# Nanobody variants against a bacterial ABM domain-containing protein

The nanobody covered a mixed surface on its target, a bacterial ABM domain-containing protein: a helical patch of hydrophobic and charged side chains, next to a loop leading into a β-strand. All structures and binding effects here were computed rather than measured, so they may be mistaken.

Target sequence: MKPITMIVINWVKPGCEVEYRRWAEPVLDAMRHEPTFISTILHQDDEDSTRFMLYETWADRNDFFDIQMKKSYRLEYERILPGLLRAPREITFFEALRADFNFYT

Starting nanobody: EVQLVESGGGVVQPGRSLRLSCAASGFTLRHYYMHWVRQAPGKGLEWIGNIIIFSDLDYNPSLKSLVTISRDDSTNTLYLQMNSLRAEDTAIYYCARIPGQREDVSDRSSGSWGKGTLVTVSS

The two are predicted to dock like this:
């Protein structure tokens, strides 16, 4: 079992920010319950409100590519997403070496 | 061992279509950014486009109307469909596994590359 981390950048069209979140957040709500899910953080760029970033980690690289990416709750999101973007989605993969979290709230 | 083998090149008439194949072995193709790149005689490398997970596609804007990239996960094969071919599309066509979205490629020293397949567009 090899973990995988990714940074996903979505370049949303101006005026589509609310619609992007409306489509994305139900996927995030569903995927958080998957056995191999570790974490995700959805970010909005503080100087460009149309630029969103997902920082997410899964416990099993093969499960992510071969099972998680095929989950039915992703289908409509993946179908709609290209129409909401002004540029192709960027995905960069990393190996997590250390994670430290503080959960105040 | 990572291997990439292109095929489907040859001589075609202008205005015709051609589909190139890239057979991948030693890795699962859909887990990586996969690219098509070409090199015309006496010219530098020209990035054509890439495909990644979710079948996300990105193309060189100057070629976008002429090409389609796809893959077949069951055969671990990458494809390049080229339409309305012109003489300036004469080139060696390479498939490559290169990290990330590579819109400018200067050489073949990084990543894993096939040997290429020659496409000649000639009347």
């Amino acid at each position: 079992m090899k973990p995988i981390t990714m940074i996903v950048i979505n370049w949303v069209k101006p005026g589509c920010e609310v619609e992007y979140r409306r489509w994305a957040e139900p996927v995030l709500d569903a995927m958080r319950h998957e056995p191999t899910f570790i974490s995700t953080i959805l970010h909005q760029d503080d100087e460009d409100s149309t630029r969103f970033m997902l920082y997410e980690t899964w416990a099993d690289r093969n499960d992510f590519f071969d099972i998680q990416m095929k989950k039915s709750y992703r289908l409509e999101y993946e179908r709609i997403l290209p129409g909401l973007l002004r540029a192709p989605r960027e995905i960069t993969f990393f190996e997590a070496l250390r994670a430290d979290f503080n959960f105040y709230t | 061992e990572v291997q990439l083998v292109e095929s489907g090149g040859g001589v075609v008439q202008p205005g015709r279509s051609l589909r190139l194949s890239c057979a991948a072995s030693g890795f699962t193709l859909r887990h990586y950014y996969m690219h098509w790149v070409r090199q015309a005689p006496g010219k530098g490398l020209e990035w054509i486009g890439n495909i990644i997970i979710f079948s996300d596609l990105d193309y060189n804007p100057s070629l976008k109307s002429l090409v389609t990239i796809s893959r077949d996960d069951s055969t671990n094969t990458l494809y390049l469909q080229m339409n309305s071919l012109r003489a300036e599309d004469t080139a060696i066509y390479y498939c490559a596994r290169i990290p990330g979205q590579r819109e400018d490629v200067s050489d073949r020293s990084s990543g894993s590359w096939g040997k290429g397949t020659l496409v000649t567009v000639s009347s």

Numbering is sequential along each chain, with no antibody scheme applied. In the starting model, binder R30 and H31 of CDR1 faced the helix around target F65 and D66, while binder Y33 met the strand at target I91. CDR2 laid I53 and F54 against target M69 and placed D56 and D58 beside the target loop. From CDR3, Q101 reached target R89 and E90.

Each design was made from the baseline, meaning the best design up to that point, and compared with it.

## Design 1: H31→R + I53→L

H31→R + I53→L was predicted to weaken binding greatly. Binder H31 had hydrogen-bonded to target R61 and D66 and rested against F65, while binder I53 had packed on target F65 and M69. Arginine is longer and more flexible than histidine and may have fitted poorly, but the variant could not be placed reliably, and neither substitution was tested alone here. The starting nanobody remained the baseline.

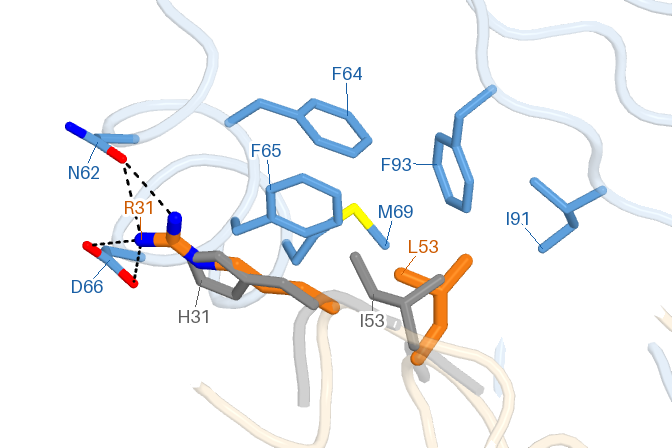
H31→R + I53→L near target F65, D66 and M69, with old side chains in gray, new ones in orange and target residues in blue. Here and below, any dashes link polar atoms that lie close in one sampled model; the text follows the consensus of the predictions, so the two can differ.

## Design 2: Y33→D + F54→I

With Y33→D + F54→I, predicted affinity decreased sharply. Binder Y33 had packed against target I91 and hydrogen-bonded to its backbone, and binder F54 had spanned target M69, E78, R89 and I91. No dependable pose emerged. Two aromatic rings were lost together, and a short, charged aspartate was probably a poor partner for the target's isoleucine. Neither substitution was kept.

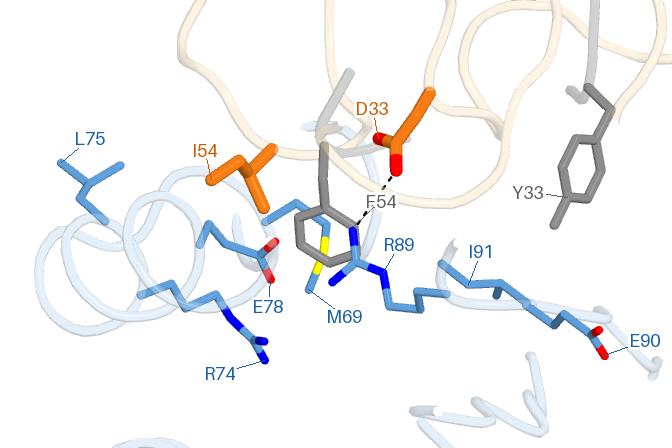
Y33→D + F54→I with target M69, E78, R89 and I91.

## Design 3: R30→I + I52→Q

The modelled interface deteriorated with R30→I + I52→Q, so the baseline stood. Binder R30 had formed a salt bridge with target D66 and a hydrogen bond to the F65 backbone, neither of which an isoleucine side chain can make. Binder I52 had only grazed target F93. The new contacts were uncertain, leaving either substitution as a possible cause.

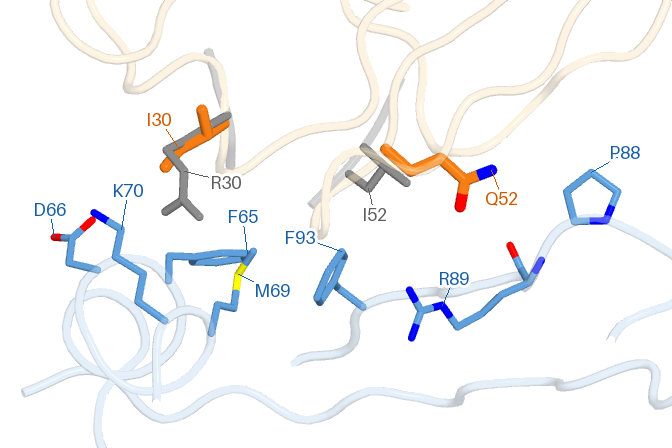
R30→I + I52→Q with target F65, D66 and F93.

## Design 4: R30→W + H31→F

R30→W + H31→F brought a large decrease in predicted affinity and was dropped. Both original residues had made polar contacts with target D66. The variant had no trustworthy placement, but two bulky hydrophobic rings may have covered that carboxylate while depriving it of its partners.

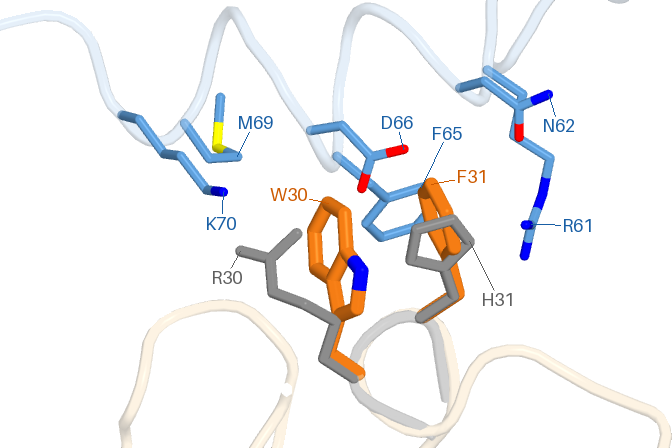
R30→W + H31→F laid onto the earlier design's pose, beside target R61, F65 and D66.

## Design 5: H31→W + Q101→M

Binding was predicted to weaken substantially with H31→W + Q101→M, and the baseline was retained. Binder Q101 had hydrogen-bonded to the backbone of target R89 and leaned on E90. Methionine lacks glutamine's amide, and tryptophan may have been too large for the histidine's place among target R61, F65 and D66. There was no reliable pose to check either idea against.

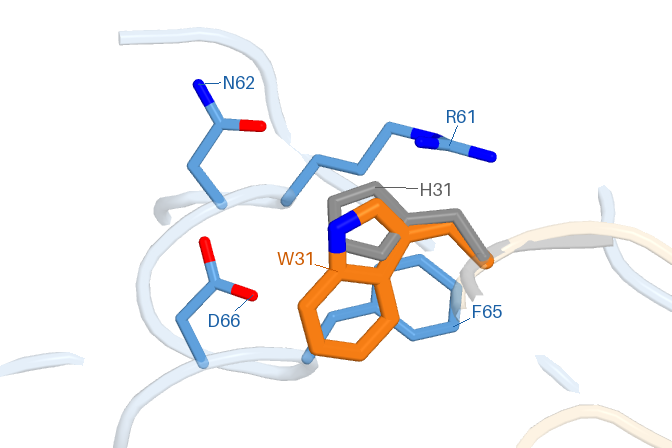
H31→W laid onto the earlier design's pose, beside target R61, N62, F65 and D66.

## Design 6: F54→V

F54→V left predicted affinity essentially unchanged and was not adopted. The phenylalanine had contacted target M69, E78, R89 and I91, whereas valine merely brushed M69. Elsewhere, binder H31 gained packing on target N62, and binder I53 traded target F65 for I91. Those adjustments may have offset the loss, or the ring may have contributed less than its contacts suggested.

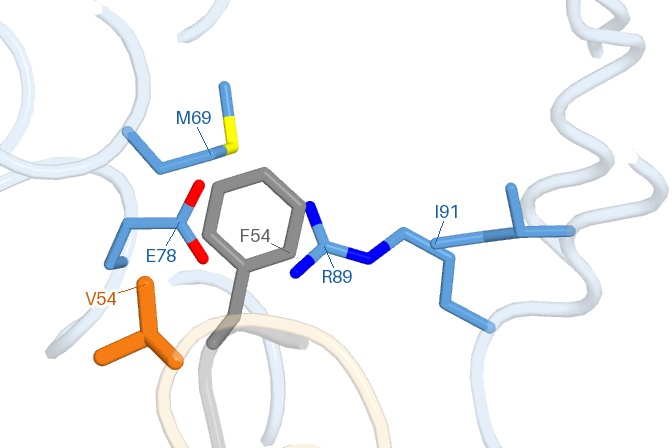
F54→V with target M69, E78, R89 and I91.

## Design 7: F54→L + D56→E

F54→L + D56→E was predicted to weaken binding and was set aside. Binder D56 had formed a salt bridge with target R89 while lying close to the negatively charged E78. Glutamate's extra reach might have upset that balance of attraction and repulsion. However, the binder also lost the F54 ring, and its new position was unresolved.

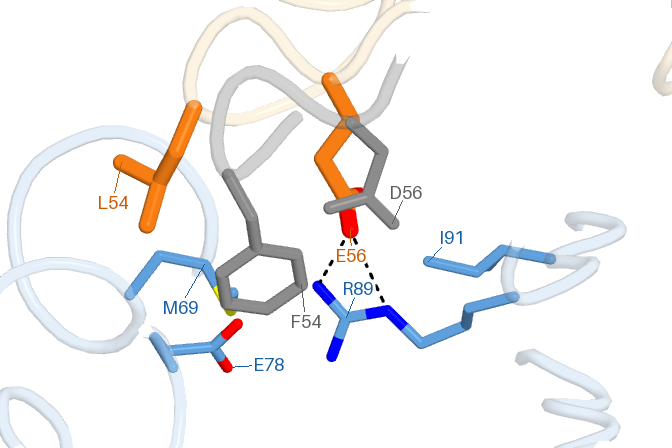
F54→L + D56→E with target M69, E78, R89 and I91.

## Design 8: H31→I + I53→L

With H31→I + I53→L, the modelled interface deteriorated severely, leaving the baseline in place. No convincing pose was obtained, but an isoleucine side chain cannot reproduce the histidine's hydrogen bond to target D66. As in design 1, the binder residue against target F65 and M69 changed too, so the two effects could not be separated.

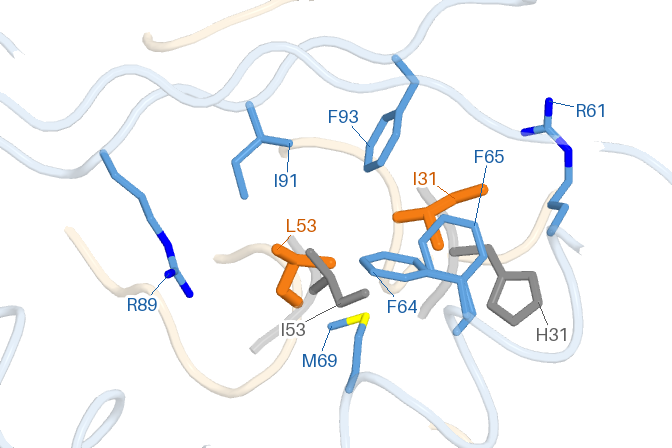
H31→I + I53→L with target R61, F65, M69 and I91.

## Design 9: I53→L + E103→R

I53→L + E103→R was predicted to strengthen binding and became the baseline. Binder L53 kept the contacts with target F65 and M69 and added F64 and I91, linking helix and strand. In CDR3, E103 had made no consistent contact, and R103 only skimmed target P88. Binder H31 also gained packing on target N62, as did binder Y32 on target R61.

Leucine branches farther from the backbone than isoleucine, which may have suited this hydrophobic patch, although the charge reversal could also have helped. The result suggested that replacing H31 had been the main problem in designs 1 and 8.

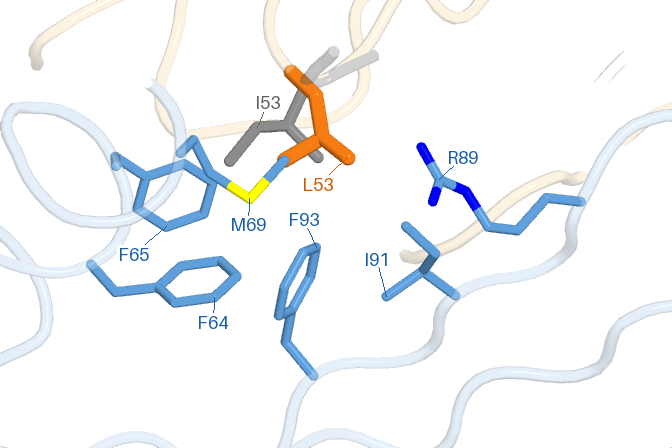
I53→L with target F64, F65, M69 and I91.

## Design 10: F54→V

On the new baseline, F54→V increased predicted affinity and was carried forward. By now binder F54 made only glancing contact with target M69, and valine did the same, so the contacts did not explain the gain. A smaller neighbour may have suited binder L53. Since this substitution had been neutral in design 6, its effect apparently depended on the surrounding sequence.

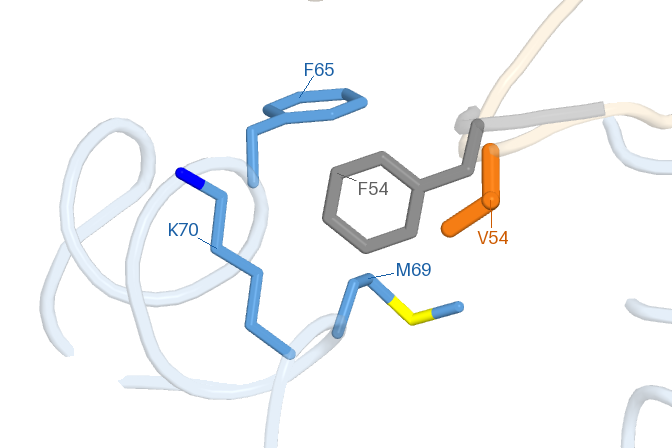
F54→V with target F65, M69 and K70.

## Design 11: D56→R + Q101→R

Predicted affinity decreased steeply with D56→R + Q101→R, and both were discarded. Binder D56 had paired with target R89, and binder Q101 had rested on target E90. Arginines might seem attractive near the target's acidic E78 and E90, but one replaced the partner of R89 with a like charge. That was a plausible cause, though the variant's pose was uncertain.

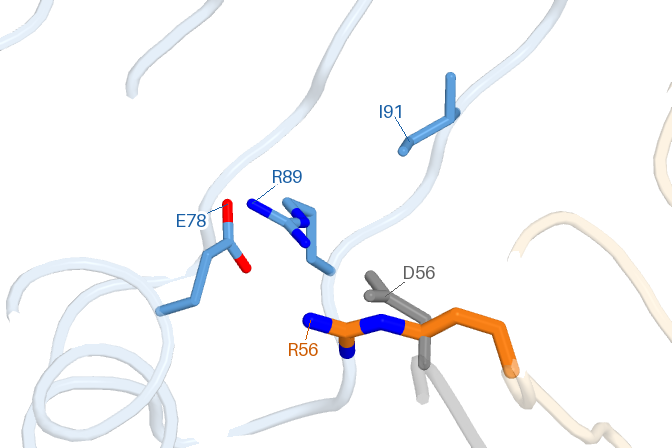
D56→R with target E78, R89 and I91.

## Design 12: H31→I + D58→W

H31→I + D58→W made the modelled interface deteriorate markedly and was not retained. In this baseline, binder H31 had a backbone hydrogen bond with target R61, packed on N62, F65 and D66, and hydrogen-bonded to D66. Binder D58 lay against target P88. Without a dependable pose, lost polar bonding at the helix and crowding at the loop both remained possible explanations.

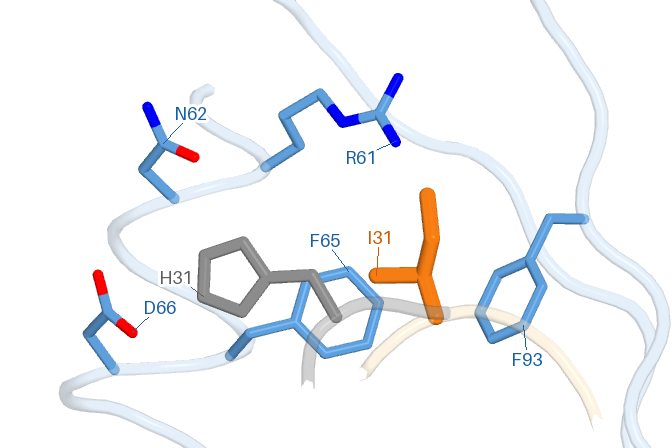
H31→I with target R61, N62, F65 and D66.

## Design 13: H31→R

H31→R alone was predicted to weaken binding greatly, so the histidine stayed. The variant could not be positioned with confidence, but this time a single substitution accounted for the loss. A positive charge was evidently not enough near target D66, and the compact ring probably fitted against target N62 and F65 in a way arginine could not.

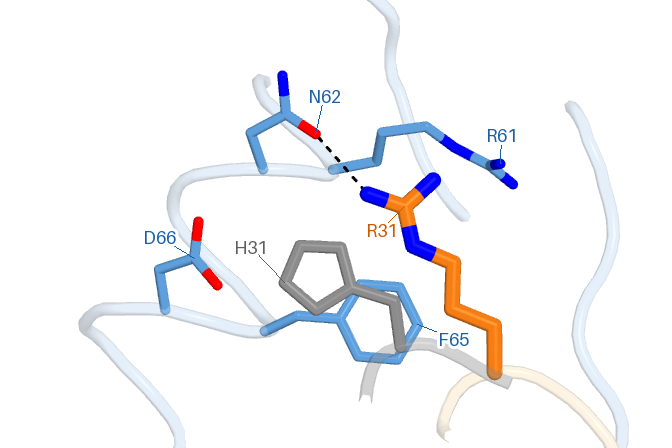
H31→R with target R61, N62, F65 and D66.

## Design 14: H31→K

H31→K caused a large decrease in predicted affinity and was rejected. Lysine kept the backbone hydrogen bond with target R61 and the packing on F65, hydrogen-bonded to N62 and formed a salt bridge with D66. However, the histidine's packing on target N62 and D66 disappeared, and binder Y32 no longer packed on target R61. These changes only partly explained so large a loss, but suggested that shape mattered more here than charge pairing.

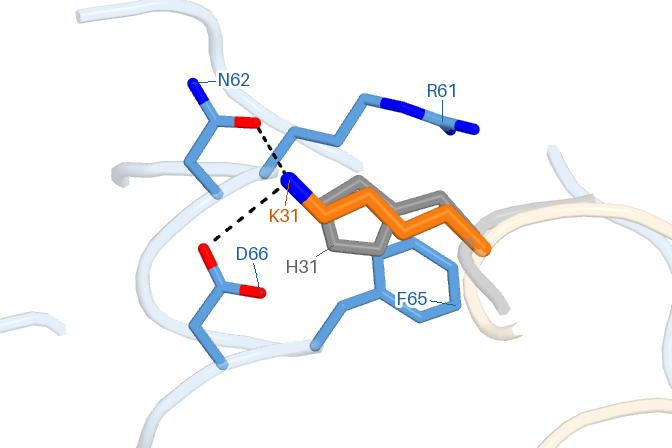
H31→K with target R61, N62, F65 and D66.

## Design 15: I52→E + Q101→L

The modelled interface deteriorated sharply with I52→E + Q101→L, and the baseline held. Binder I52 had by now settled against target F93, while binder Q101 contacted target E90. Burying a carboxylate against a phenyl ring is generally costly, which made glutamate a reasonable suspect. The new contacts were unresolved, however, and leucine may have contributed.

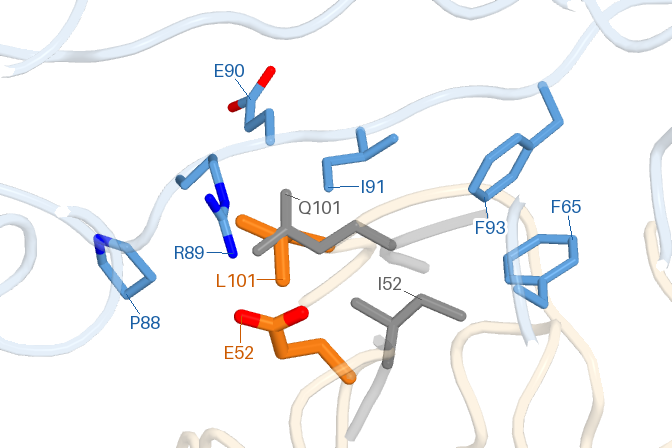
I52→E + Q101→L with target P88, E90 and F93.

## Design 16: R30→S + Q101→Y

Predicted affinity increased with R30→S + Q101→Y, making this the baseline. Binder R30 had formed a salt bridge with target D66 but also sat near the positively charged K70. Serine gave up both interactions and just brushed target F65. Binder Y101 exchanged glutamine's packing on target E90 for a light touch on T92. Relief of repulsion may have helped, but these sparse contacts did not establish why the pair was favored or which member mattered.

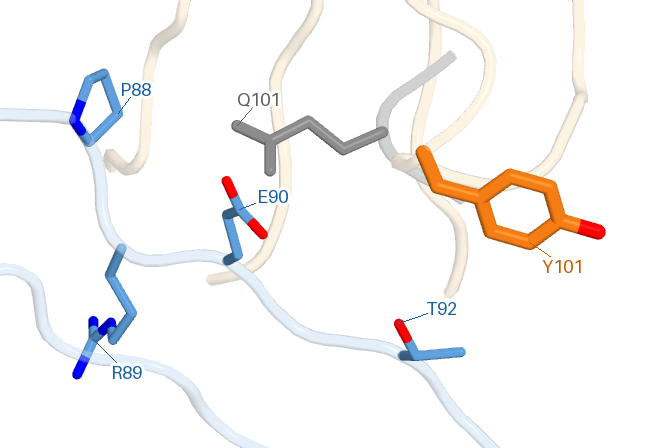
Q101→Y with target P88, R89, E90 and T92.

## Design 17: S55→P + D58→Y

S55→P + D58→Y was predicted to weaken binding and was not kept. Binder S55 had lacked a stable contact, whereas proline packed on target E78. Tyrosine rested on target P88, as aspartate had. The contacts offered no clear reason for the decline. Proline may have strained CDR2, or the binder may have missed a negative charge near target R89.

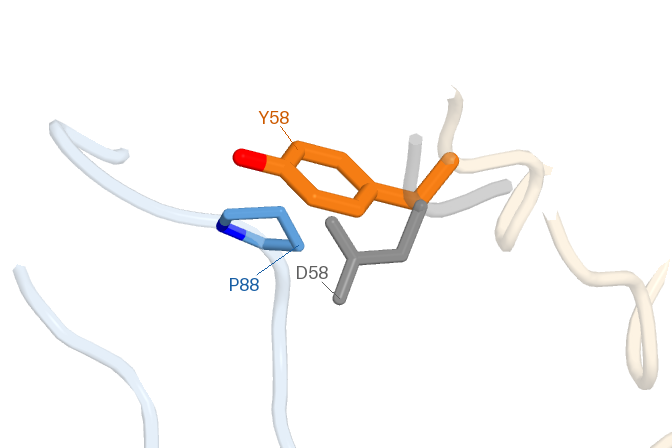
D58→Y with target P88.

## The best design and what the target favors

Design 16 was the best overall, with a confidently modelled interface and far stronger predicted binding than the start. It carried R30→S + I53→L + F54→V + Q101→Y + E103→R.

Final nanobody: EVQLVESGGGVVQPGRSLRLSCAASGFTLSHYYMHWVRQAPGKGLEWIGNIILVSDLDYNPSLKSLVTISRDDSTNTLYLQMNSLRAEDTAIYYCARIPGYRRDVSDRSSGSWGKGTLVTVSS

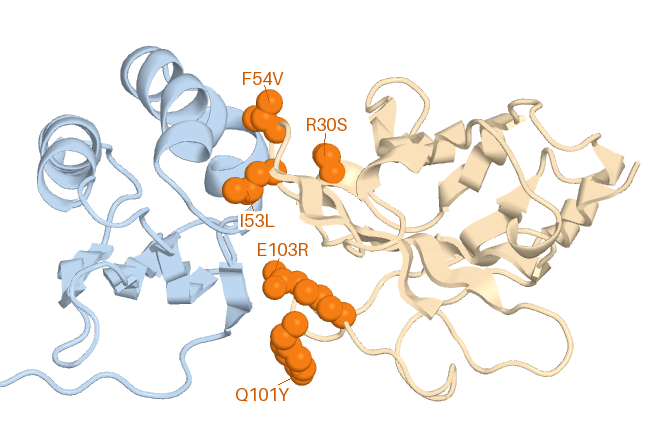
The final complex, with the target in pale blue, the binder in pale orange and side chains that differ from the start as orange spheres.

At the target helix, the predictions favored histidine at binder position 31, where it combined close packing with a hydrogen bond to target D66, supported by binder Y32 on target R61. Arginine and lysine each did much worse there, as did every pair that put a hydrophobic residue in its place.

In the hydrophobic centre, the favored arrangement had binder L53 across target F64, F65, M69 and I91, binder I52 on target F93, and binder Y33 both packing on and hydrogen-bonding to target I91. At the loop, it kept short acidic side chains, with binder D56 paired to target R89 and binder D58 against target P88. These preferences rested on paired substitutions and were therefore less certain. Binder positions 30, 54, 101 and 103 ended up with little contact, and valine was preferable to phenylalanine at 54 once L53 and R103 were present.

Overall, the predictions favored a compact polar ring at binder position 31, tyrosine at 33, aliphatic side chains at 52 and 53, and aspartate at 56. They argued against replacing H31, putting acids against the hydrophobic strand residues, or facing target R89 with a positive charge at binder position 56.